The target is a hemerythrin family protein from Undibacterium, possibly a single domain of it: MSVHDSMIDEDHKTLIGMVNELHDAADLGQDYITLSNILHRLATYTQEHFQREEDLMKSIAYPRFKAHKEQHKKLLERVTDLQKELNRARELVAIETAELLRFWLTSHILLSDKHLAETLHGTLVMSKTEQLPTTD

Its site is a largely helical surface with a short loop, mixing charged and hydrophobic side chains. We start from a 92-residue minibinder: MPYRFNFSRREKREIRRLLRRLERELERSDLPDEYKRFFRRLIRAVLRDPEQYISKIFLMTFKDMLEIEFGDKVDEIIDILKELIEIMRRKQ

This is the structural model for those sequences.
């Protein structure tokens, strides 16, 4: 497994943890400041993760790069919109939208990013095979 | 509540019609049961009081998630969400 695969796997674990933290805080009825801080950390980390993933996609000439980048853009826009909605003190709407983002981020990692991971594995295997010395 | 919509009688009727149609299409869909249960709860809350519970941000997020993660499998649901979002846009 390459350093990039390990970093992406660790990013996914961290993101799922942050999303679960947001859900748990919202479910416990924790205050606006607590929810806002968790969401800010989630938004920042998501942006950094997407940048690392996009850099990886470029490095392997990933065929779905443009479409995947557009998915990242839309997801980040909705996270930003949730931050704005939370600041307007509509806690019930914030809780339900945070839960929707939990479903979305989890689905994105499990379904859309799976194709990237499989392509990366195939690319690395093909590259190593082409570099093997000839028998003699 | 710092903000809520003020819908006309006709707008409420249109929203309720779209939400009932949305509920039917969700039940017919192949979406995971967890998603159907979650969205059914929300649709029923909005049906009881659209002006308090409807959220443009939620509708847009729901539409974007479905388009990206489920694609054309949920086209009818996406179309209904677009209609609801357009009503919200006209009030803003």
């Amino acid at each position: 497994m390459s350093v990039h695969d390990s970093m992406i796997d660790e990013d996914h674990k961290t993101l799922i943890g942050m999303v679960n933290e947001l859900h748990d805080a919202a479910d416990l009825g924790q205050d606006y400041i607590t929810l806002s801080n968790i969401l800010h950390r989630l938004a920042t980390y998501t942006q950094e993760h997407f940048q690392r993933e996009e850099d990886l996609m470029k490095s392997i000439a990933y065929p779905r790069f443009k479409a995947h980048k557009e998915q990242h853009k839309k997801l980040l826009e909705r996270v930003t919109d949730l931050q704005k909605e939370l600041n307007r003190a509509r806690e019930l709407v914030a809780i339900e939208t945070a839960e929707l983002l939990r479903f979305w981020l989890t689905s994105h990692i499990l379904l859309s990013d799976k194709h990237l991971a499989e392509t990366l594995h195939g690319t690395l295997v093909m590259s190593k095979t082409e570099q093997l010395p000839t028998t003699d | 509540m710092p903000y809520r919509f003020n819908f006309s009688r006709r707008e409420k009727r249109e929203i309720r019609r779209l939400l009932r149609r949305l509920e039917r299409e969700l039940e017919r869909s192949d979406l995971p049961d967890e998603y159907k249960r979650f969205f059914r709860r929300l649709i029923r809350a909005v049906l009881r009081d659209p002006e308090q519970y409807i959220s443009k941000i939620f509708l847009m997020t729901f539409k974007d998630m479905l388009e990206i993660e489920f694609g054309d499998k949920v086209d009818e649901i996406i179309d209904i969400l677009k209609e609801l979002i357009e009503i919200m846009r006209r009030k803003q």

Every structure and binding outcome here comes from computation, with no experiment behind it. Each design makes substitutions in the best binder so far, called the parent.

Problem: Is Asp64→Glu/Glu67→Arg/Ile68→Val good or bad news for binding?

Solution: Bad news: predicted binding suffers. In the parent's third helix, Asp64 forms a salt bridge with target Arg78, Ile68 rests against target Gln71, Lys74 and Trp104, and Glu67 has no lasting contact. Valine may cover that patch less well, but the design cannot be placed reliably, so the cause is uncertain.

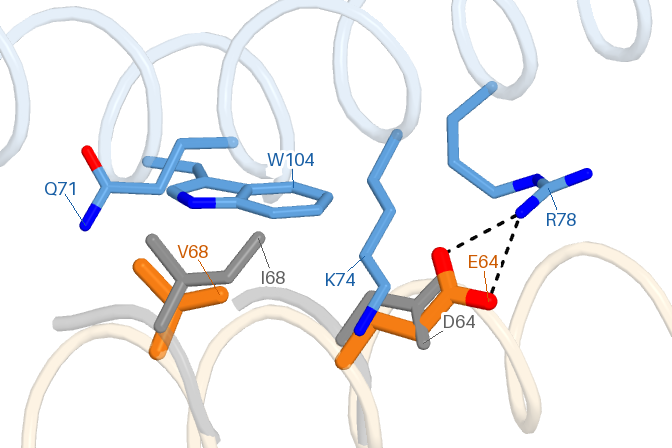
Asp64→Glu/Ile68→Val, old side chains gray and new orange, with target Gln71, Lys74, Arg78 and Trp104 in blue. The close-ups each come from a single predicted structure, whose polar contacts are dashed; only those that persist from model to model count as bonds in the text.

Problem: Were the binder to carry Pro2→Val/Ile54→Glu/Phe62→Gln/Glu69→Phe, how would it fare?

Solution: Likely worse than the parent, with no dependable modelled complex. Of these positions, only Glu69 is well engaged beforehand, touching target Ser107 and His108 and hydrogen-bonding to target Ser112. Phenylalanine cannot make that bond, which may contribute.

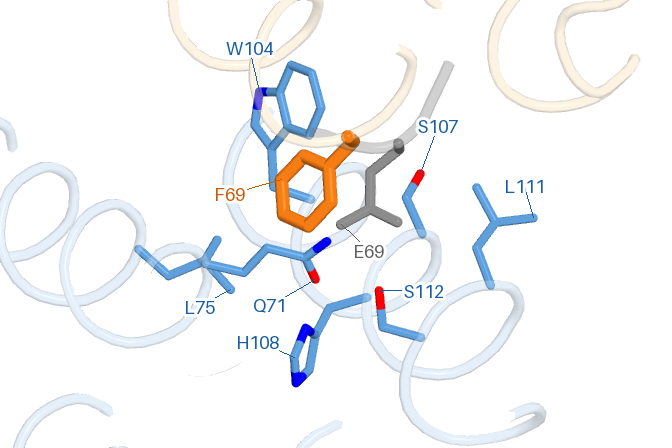
Glu69→Phe, with target Trp104, Ser107, His108 and Ser112.

Problem: What affinity change is expected for Tyr3→Phe/Ala45→Lys/Ile68→Tyr?

Solution: A predicted increase, and this becomes the parent. In the binder's second helix, Lys45 forms a salt bridge with target Glu96, where alanine had no steady partner. Tyr68 lies against target Glu70, Gln71 and Lys74, with a backbone hydrogen bond to Gln71, while binder position 3 stays peripheral. Either new polar contact could help.

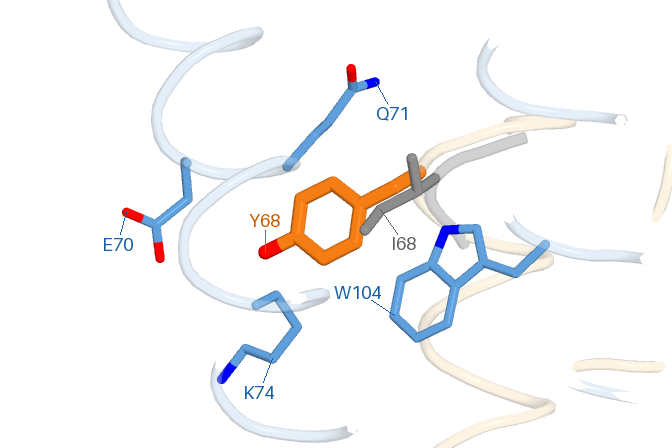
Ile68→Tyr, with target Glu70, Gln71, Lys74 and Trp104.

Problem: Is binding preserved with Phe3→Tyr/Asp64→Trp/Met65→Ile/Glu69→Phe?

Solution: No, it is predicted to fall, and no trustworthy arrangement emerges. The parent's Asp64 pairs with target Arg78, and its Glu69 hydrogen-bonds to target Trp104, His108 and Ser112. Exchanging both acids for aromatic rings probably sacrifices those interactions.

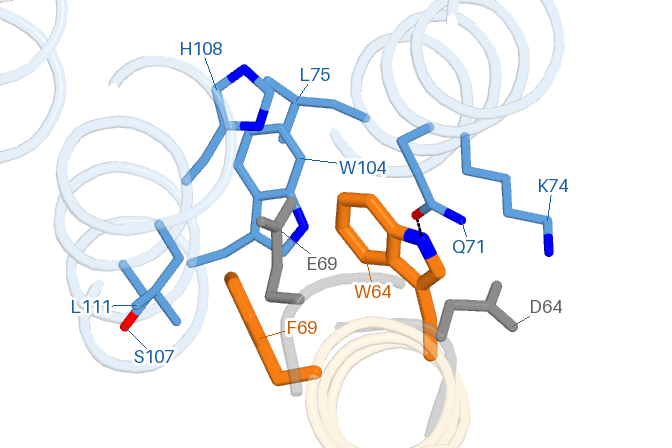
Asp64→Trp/Glu69→Phe, with target Lys74, Trp104 and His108.

Problem: How does Leu42→Lys affect recognition of the target?

Solution: Modelled recognition suffers. Leucine rests against target Glu96, whereas lysine forms salt bridges with target Glu96 and Glu99. However, binder Tyr35 loses its hydrogen bond to the target Phe103 backbone, and binder Phe58 and Met65 lose some packing. In this parent, those losses may outweigh the gains.

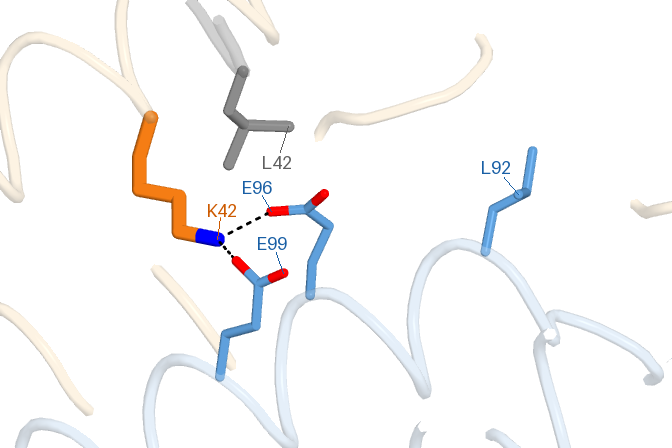
Leu42→Lys, with target Leu92, Glu96 and Glu99.

Problem: Is binding lower or higher after Phe70→Lys?

Solution: Neither; the prediction is essentially the same, and the parent stays. Phenylalanine touches target Leu111 and lysine finds no regular partner, suggesting that this contact is dispensable.

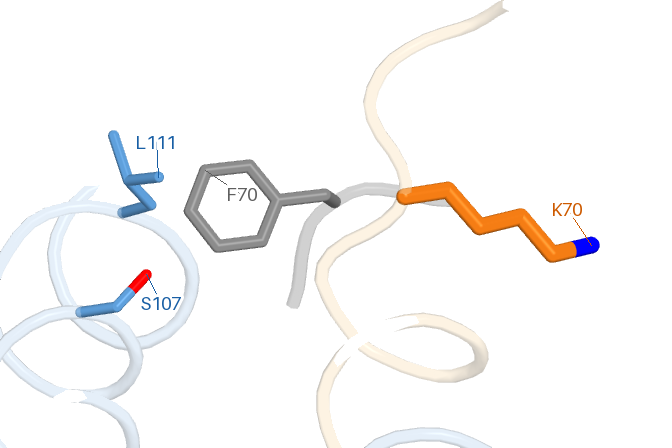
Phe70→Lys, with target Ser107 and Leu111.

Problem: Is Tyr35→Phe/Tyr53→Asn/Glu69→Asn good or bad news?

Solution: Bad news: computed binding drops. Binder Phe35 still meets target Phe103 but lacks the hydroxyl that bonded to its backbone. The shorter Asn69 only grazes target Trp104, giving up glutamate's hydrogen bonds, while binder position 53 remains marginal. The lost polar contacts are a plausible cause.

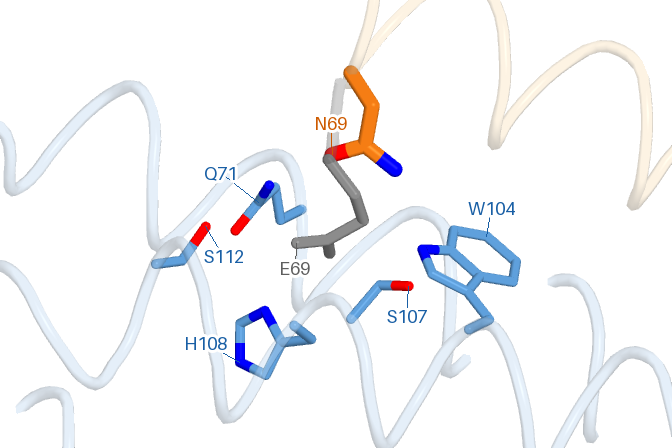
Glu69→Asn, with target Trp104, His108 and Ser112.

Problem: How would a binder carrying Glu34→Lys/Phe38→Leu/Ile57→Ala/Met65→Phe fare?

Solution: Better, by prediction, so it becomes the parent. Binder Leu38 adds target Leu100 to its contacts, Ala57 adds target Leu82, and Phe65 takes over methionine's place against target Leu100, Phe103 and Trp104. A closer hydrophobic fit may outweigh losing Glu34's salt bridge to target Arg102 and binder Tyr35's hydrogen bond, though no substitution is isolated.

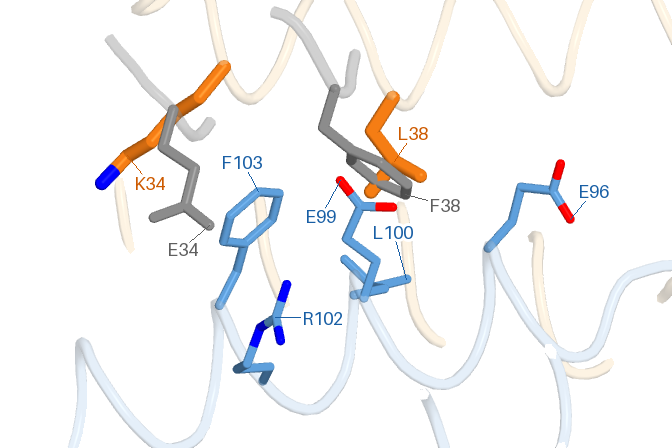
Glu34→Lys/Phe38→Leu, with target Leu100, Arg102 and Phe103.

Problem: What is the expected affinity change for Lys34→Leu/Ile54→Glu/Phe65→Tyr?

Solution: A large predicted decrease. The parent's Lys34 touches target Phe103, its Ile54 has no stable contact, and its Phe65 sits on the hydrophobic patch. Burying a tyrosine hydroxyl there could be costly, but without a reliable model of the complex this is conjecture.

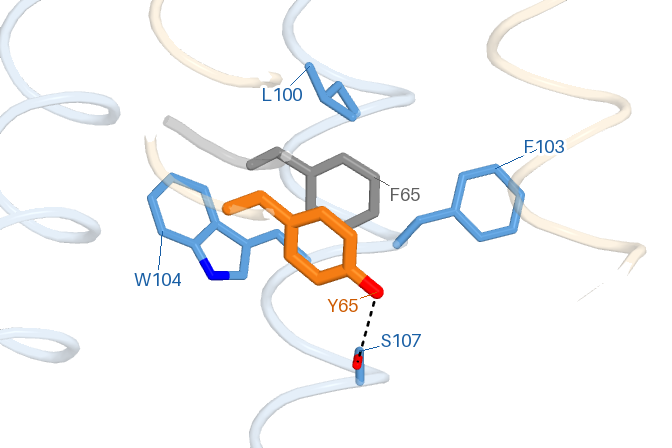
Phe65→Tyr, with target Leu100, Phe103 and Trp104.

Problem: Does Arg41→His/Ile54→Trp/Ala57→Met/Phe65→Val preserve binding?

Solution: No, predicted binding is greatly reduced, and the binder's placement is uncertain. Histidine probably forfeits Arg41's salt bridges to target Glu96 and Glu99. Methionine may crowd target Asp81, Leu82 and Glu85, where alanine fits, and valine may underfill the hydrophobic patch.

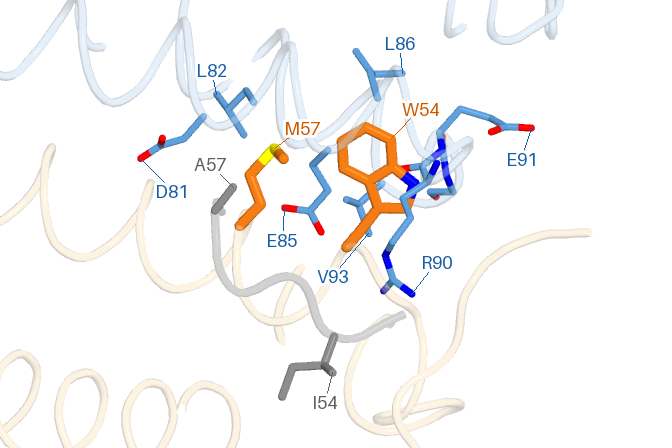
Ile54→Trp/Ala57→Met laid onto the parent's pose, with target Asp81, Leu82, Glu85 and Arg90.

Problem: What does Phe3→Tyr/Lys45→Ala/Tyr68→Ile/Glu69→Leu do to recognition?

Solution: Recognition is predicted to suffer. Binder Ala45 loses the salt bridge to target Glu96, and Leu69 touches target Ser107 without glutamate's hydrogen bond. Ile68 keeps tyrosine's partners, so the polar losses seem likelier causes, although binder position 3 also slips off target Arg88.

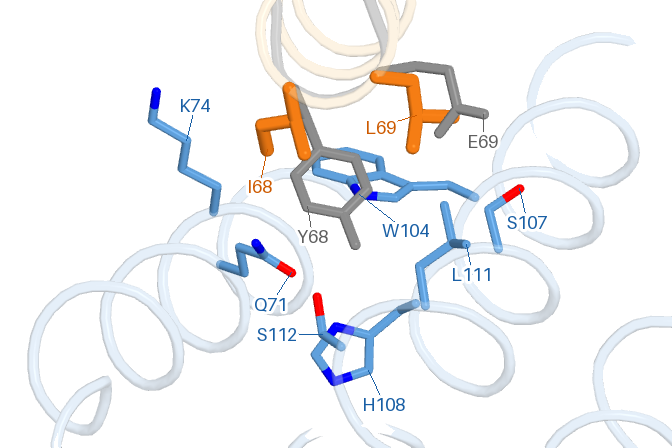
Tyr68→Ile/Glu69→Leu, with target Gln71, Trp104 and Ser107.

Problem: Is binding lower or higher after Lys34→Phe/Tyr35→Phe/Lys45→Trp?

Solution: Much lower, as computed. Binder Trp45 leans on target Leu92 instead of pairing with target Glu96. Phe34 stays on target Phe103, but Phe35 shifts from there to target Leu100, which binder Phe65 no longer reaches. Both the lost charge pair and the disturbed packing may matter.

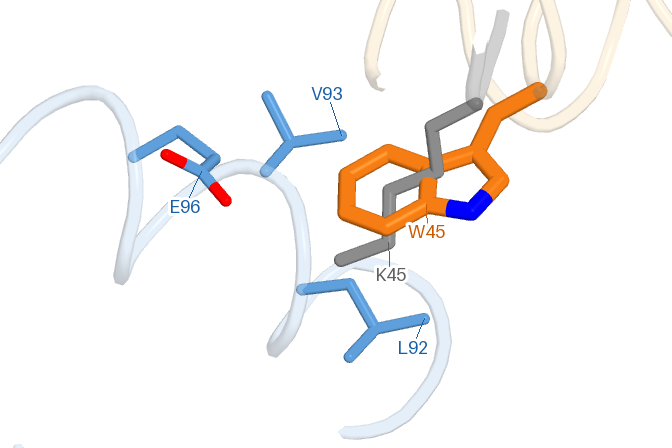
Lys45→Trp, with target Leu92, Val93 and Glu96.

Problem: In the present parent, is Leu42→Lys good or bad news?

Solution: Neutral news: predicted binding is about the same, and the parent stays. Lysine trades leucine's contact with target Val93 for a salt bridge to target Glu96, while some packing elsewhere is lost. This substitution hurt earlier, so its effect evidently depends on the surrounding residues.

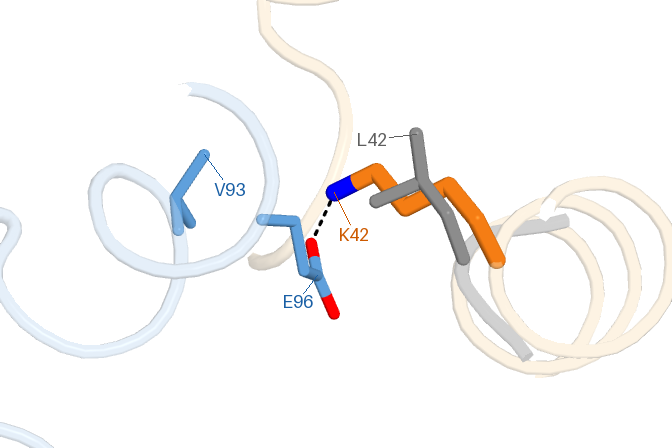
Leu42→Lys, with target Val93 and Glu96.

Problem: Were the binder to carry Leu42→Lys/Met60→Arg/Gln92→Glu, how would it compare?

Solution: It is expected to bind better, and becomes the parent. Binder Lys42 again pairs with target Glu96. Arg60 keeps methionine's contact with target Arg78, despite their like charges, and adds a salt bridge to target Asp81. The binder's previously unengaged last residue, now Glu92, pairs with target Arg88. Since Lys42 alone is neutral, the gain probably involves one or both of the other substitutions.

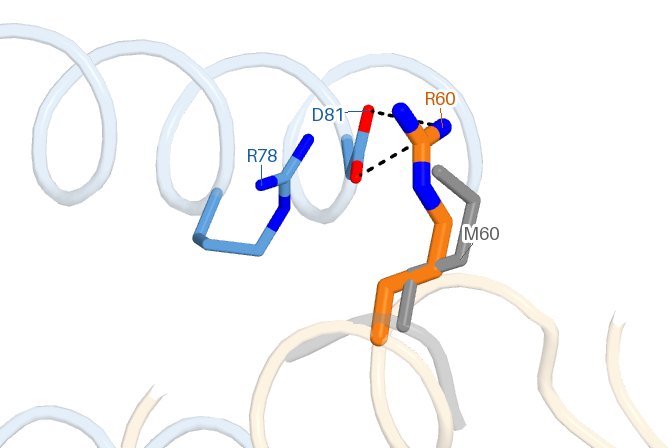
Met60→Arg, with target Arg78 and Asp81.

Problem: What affinity change should we expect from Arg41→Lys?

Solution: A predicted decrease. Neither side chain holds a steady target contact in this comparison, so direct contacts do not explain it. Elsewhere, binder Pro2 leaves target Ala89 and binder Ala57 leaves target Glu85.

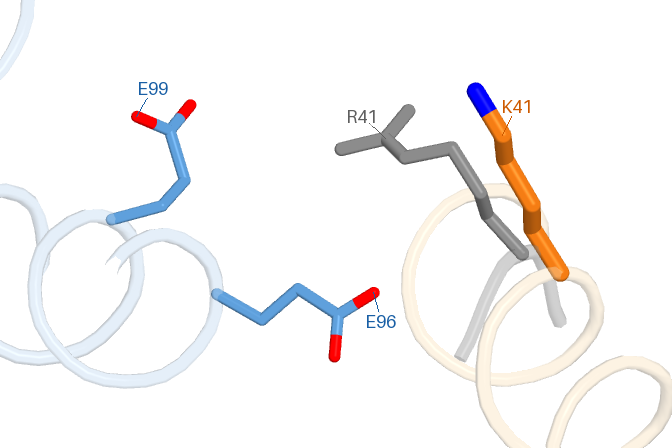
Arg41→Lys, with target Glu96 and Glu99.

Problem: Is binding preserved with Phe62→Ala?

Solution: Preserved and improved, in the prediction, making this the parent. Both side chains merely brush target Leu100, while binder Phe5 gains contact with target Arg90. Removing the ring may let the binder settle differently, but the local contacts offer no explanation.

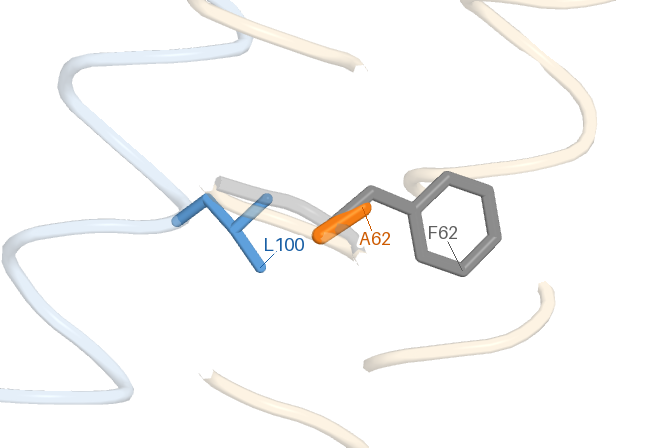
Phe62→Ala, with target Leu100.

Problem: How does recognition respond to Glu51→Met/Ala62→Met/Asp64→Glu/Tyr68→His?

Solution: Modelled recognition suffers badly. Binder His68 hydrogen-bonds to target Gln71 but loses tyrosine's packing against target Trp104 and His108. Glu64 keeps the salt bridge to target Arg78, and binder positions 51 and 62 remain marginal. Binder Pro2, Phe5 and Phe58 also lose contacts. The smaller ring at 68 or the restored bulk at 62 could contribute.

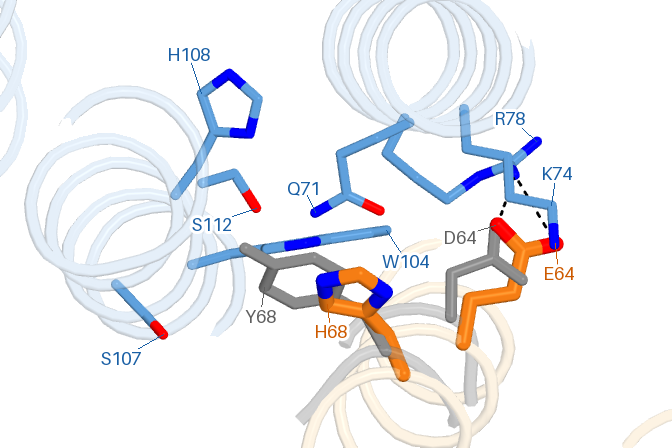
Asp64→Glu/Tyr68→His, with target Gln71, Arg78, Trp104 and His108.

The best design overall carries Tyr3→Phe/Glu34→Lys/Phe38→Leu/Leu42→Lys/Ala45→Lys/Ile57→Ala/Met60→Arg/Phe62→Ala/Met65→Phe/Ile68→Tyr/Gln92→Glu. It has a confidently modelled interface and is predicted to bind far better than the start: MPFRFNFSRREKREIRRLLRRLERELERSDLPDKYKRLFRRKIRKVLRDPEQYISKAFLRTAKDFLEYEFGDKVDEIIDILKELIEIMRRKE

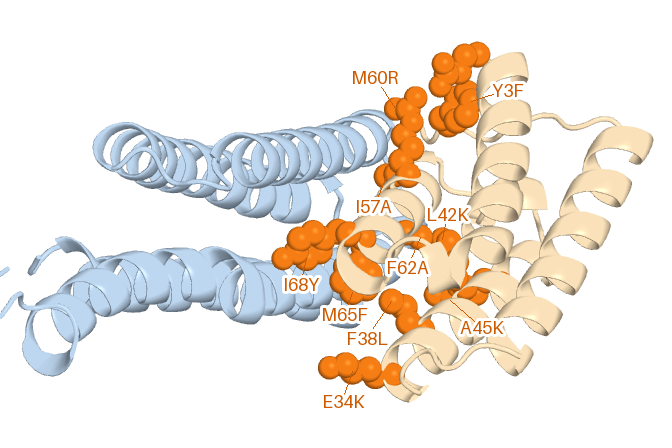
The final complex, target pale blue and binder pale orange, with side chains that differ from the start as orange spheres.

What, then, does this target want? The predictions favor a nonpolar centre, with binder Leu38, Phe58 and Phe65 covering target Leu100, Phe103 and Trp104, flanked by binder Tyr35 and Tyr68. Around it they favor complementary charges: binder Arg41 and Lys45 toward target Glu99 and Glu96, binder Arg60 and Asp64 toward target Asp81 and Arg78, and a hydrogen-bonding glutamate at binder position 69. Alanine suits binder position 62 and probably 57.

They disfavor lysine at binder position 41, and extra salt bridges gained at the expense of packing. Designs that remove binder Lys45 or Glu69, replace Asp64, or put tyrosine or valine at 65 also fare worse, though those warnings come from combined substitutions.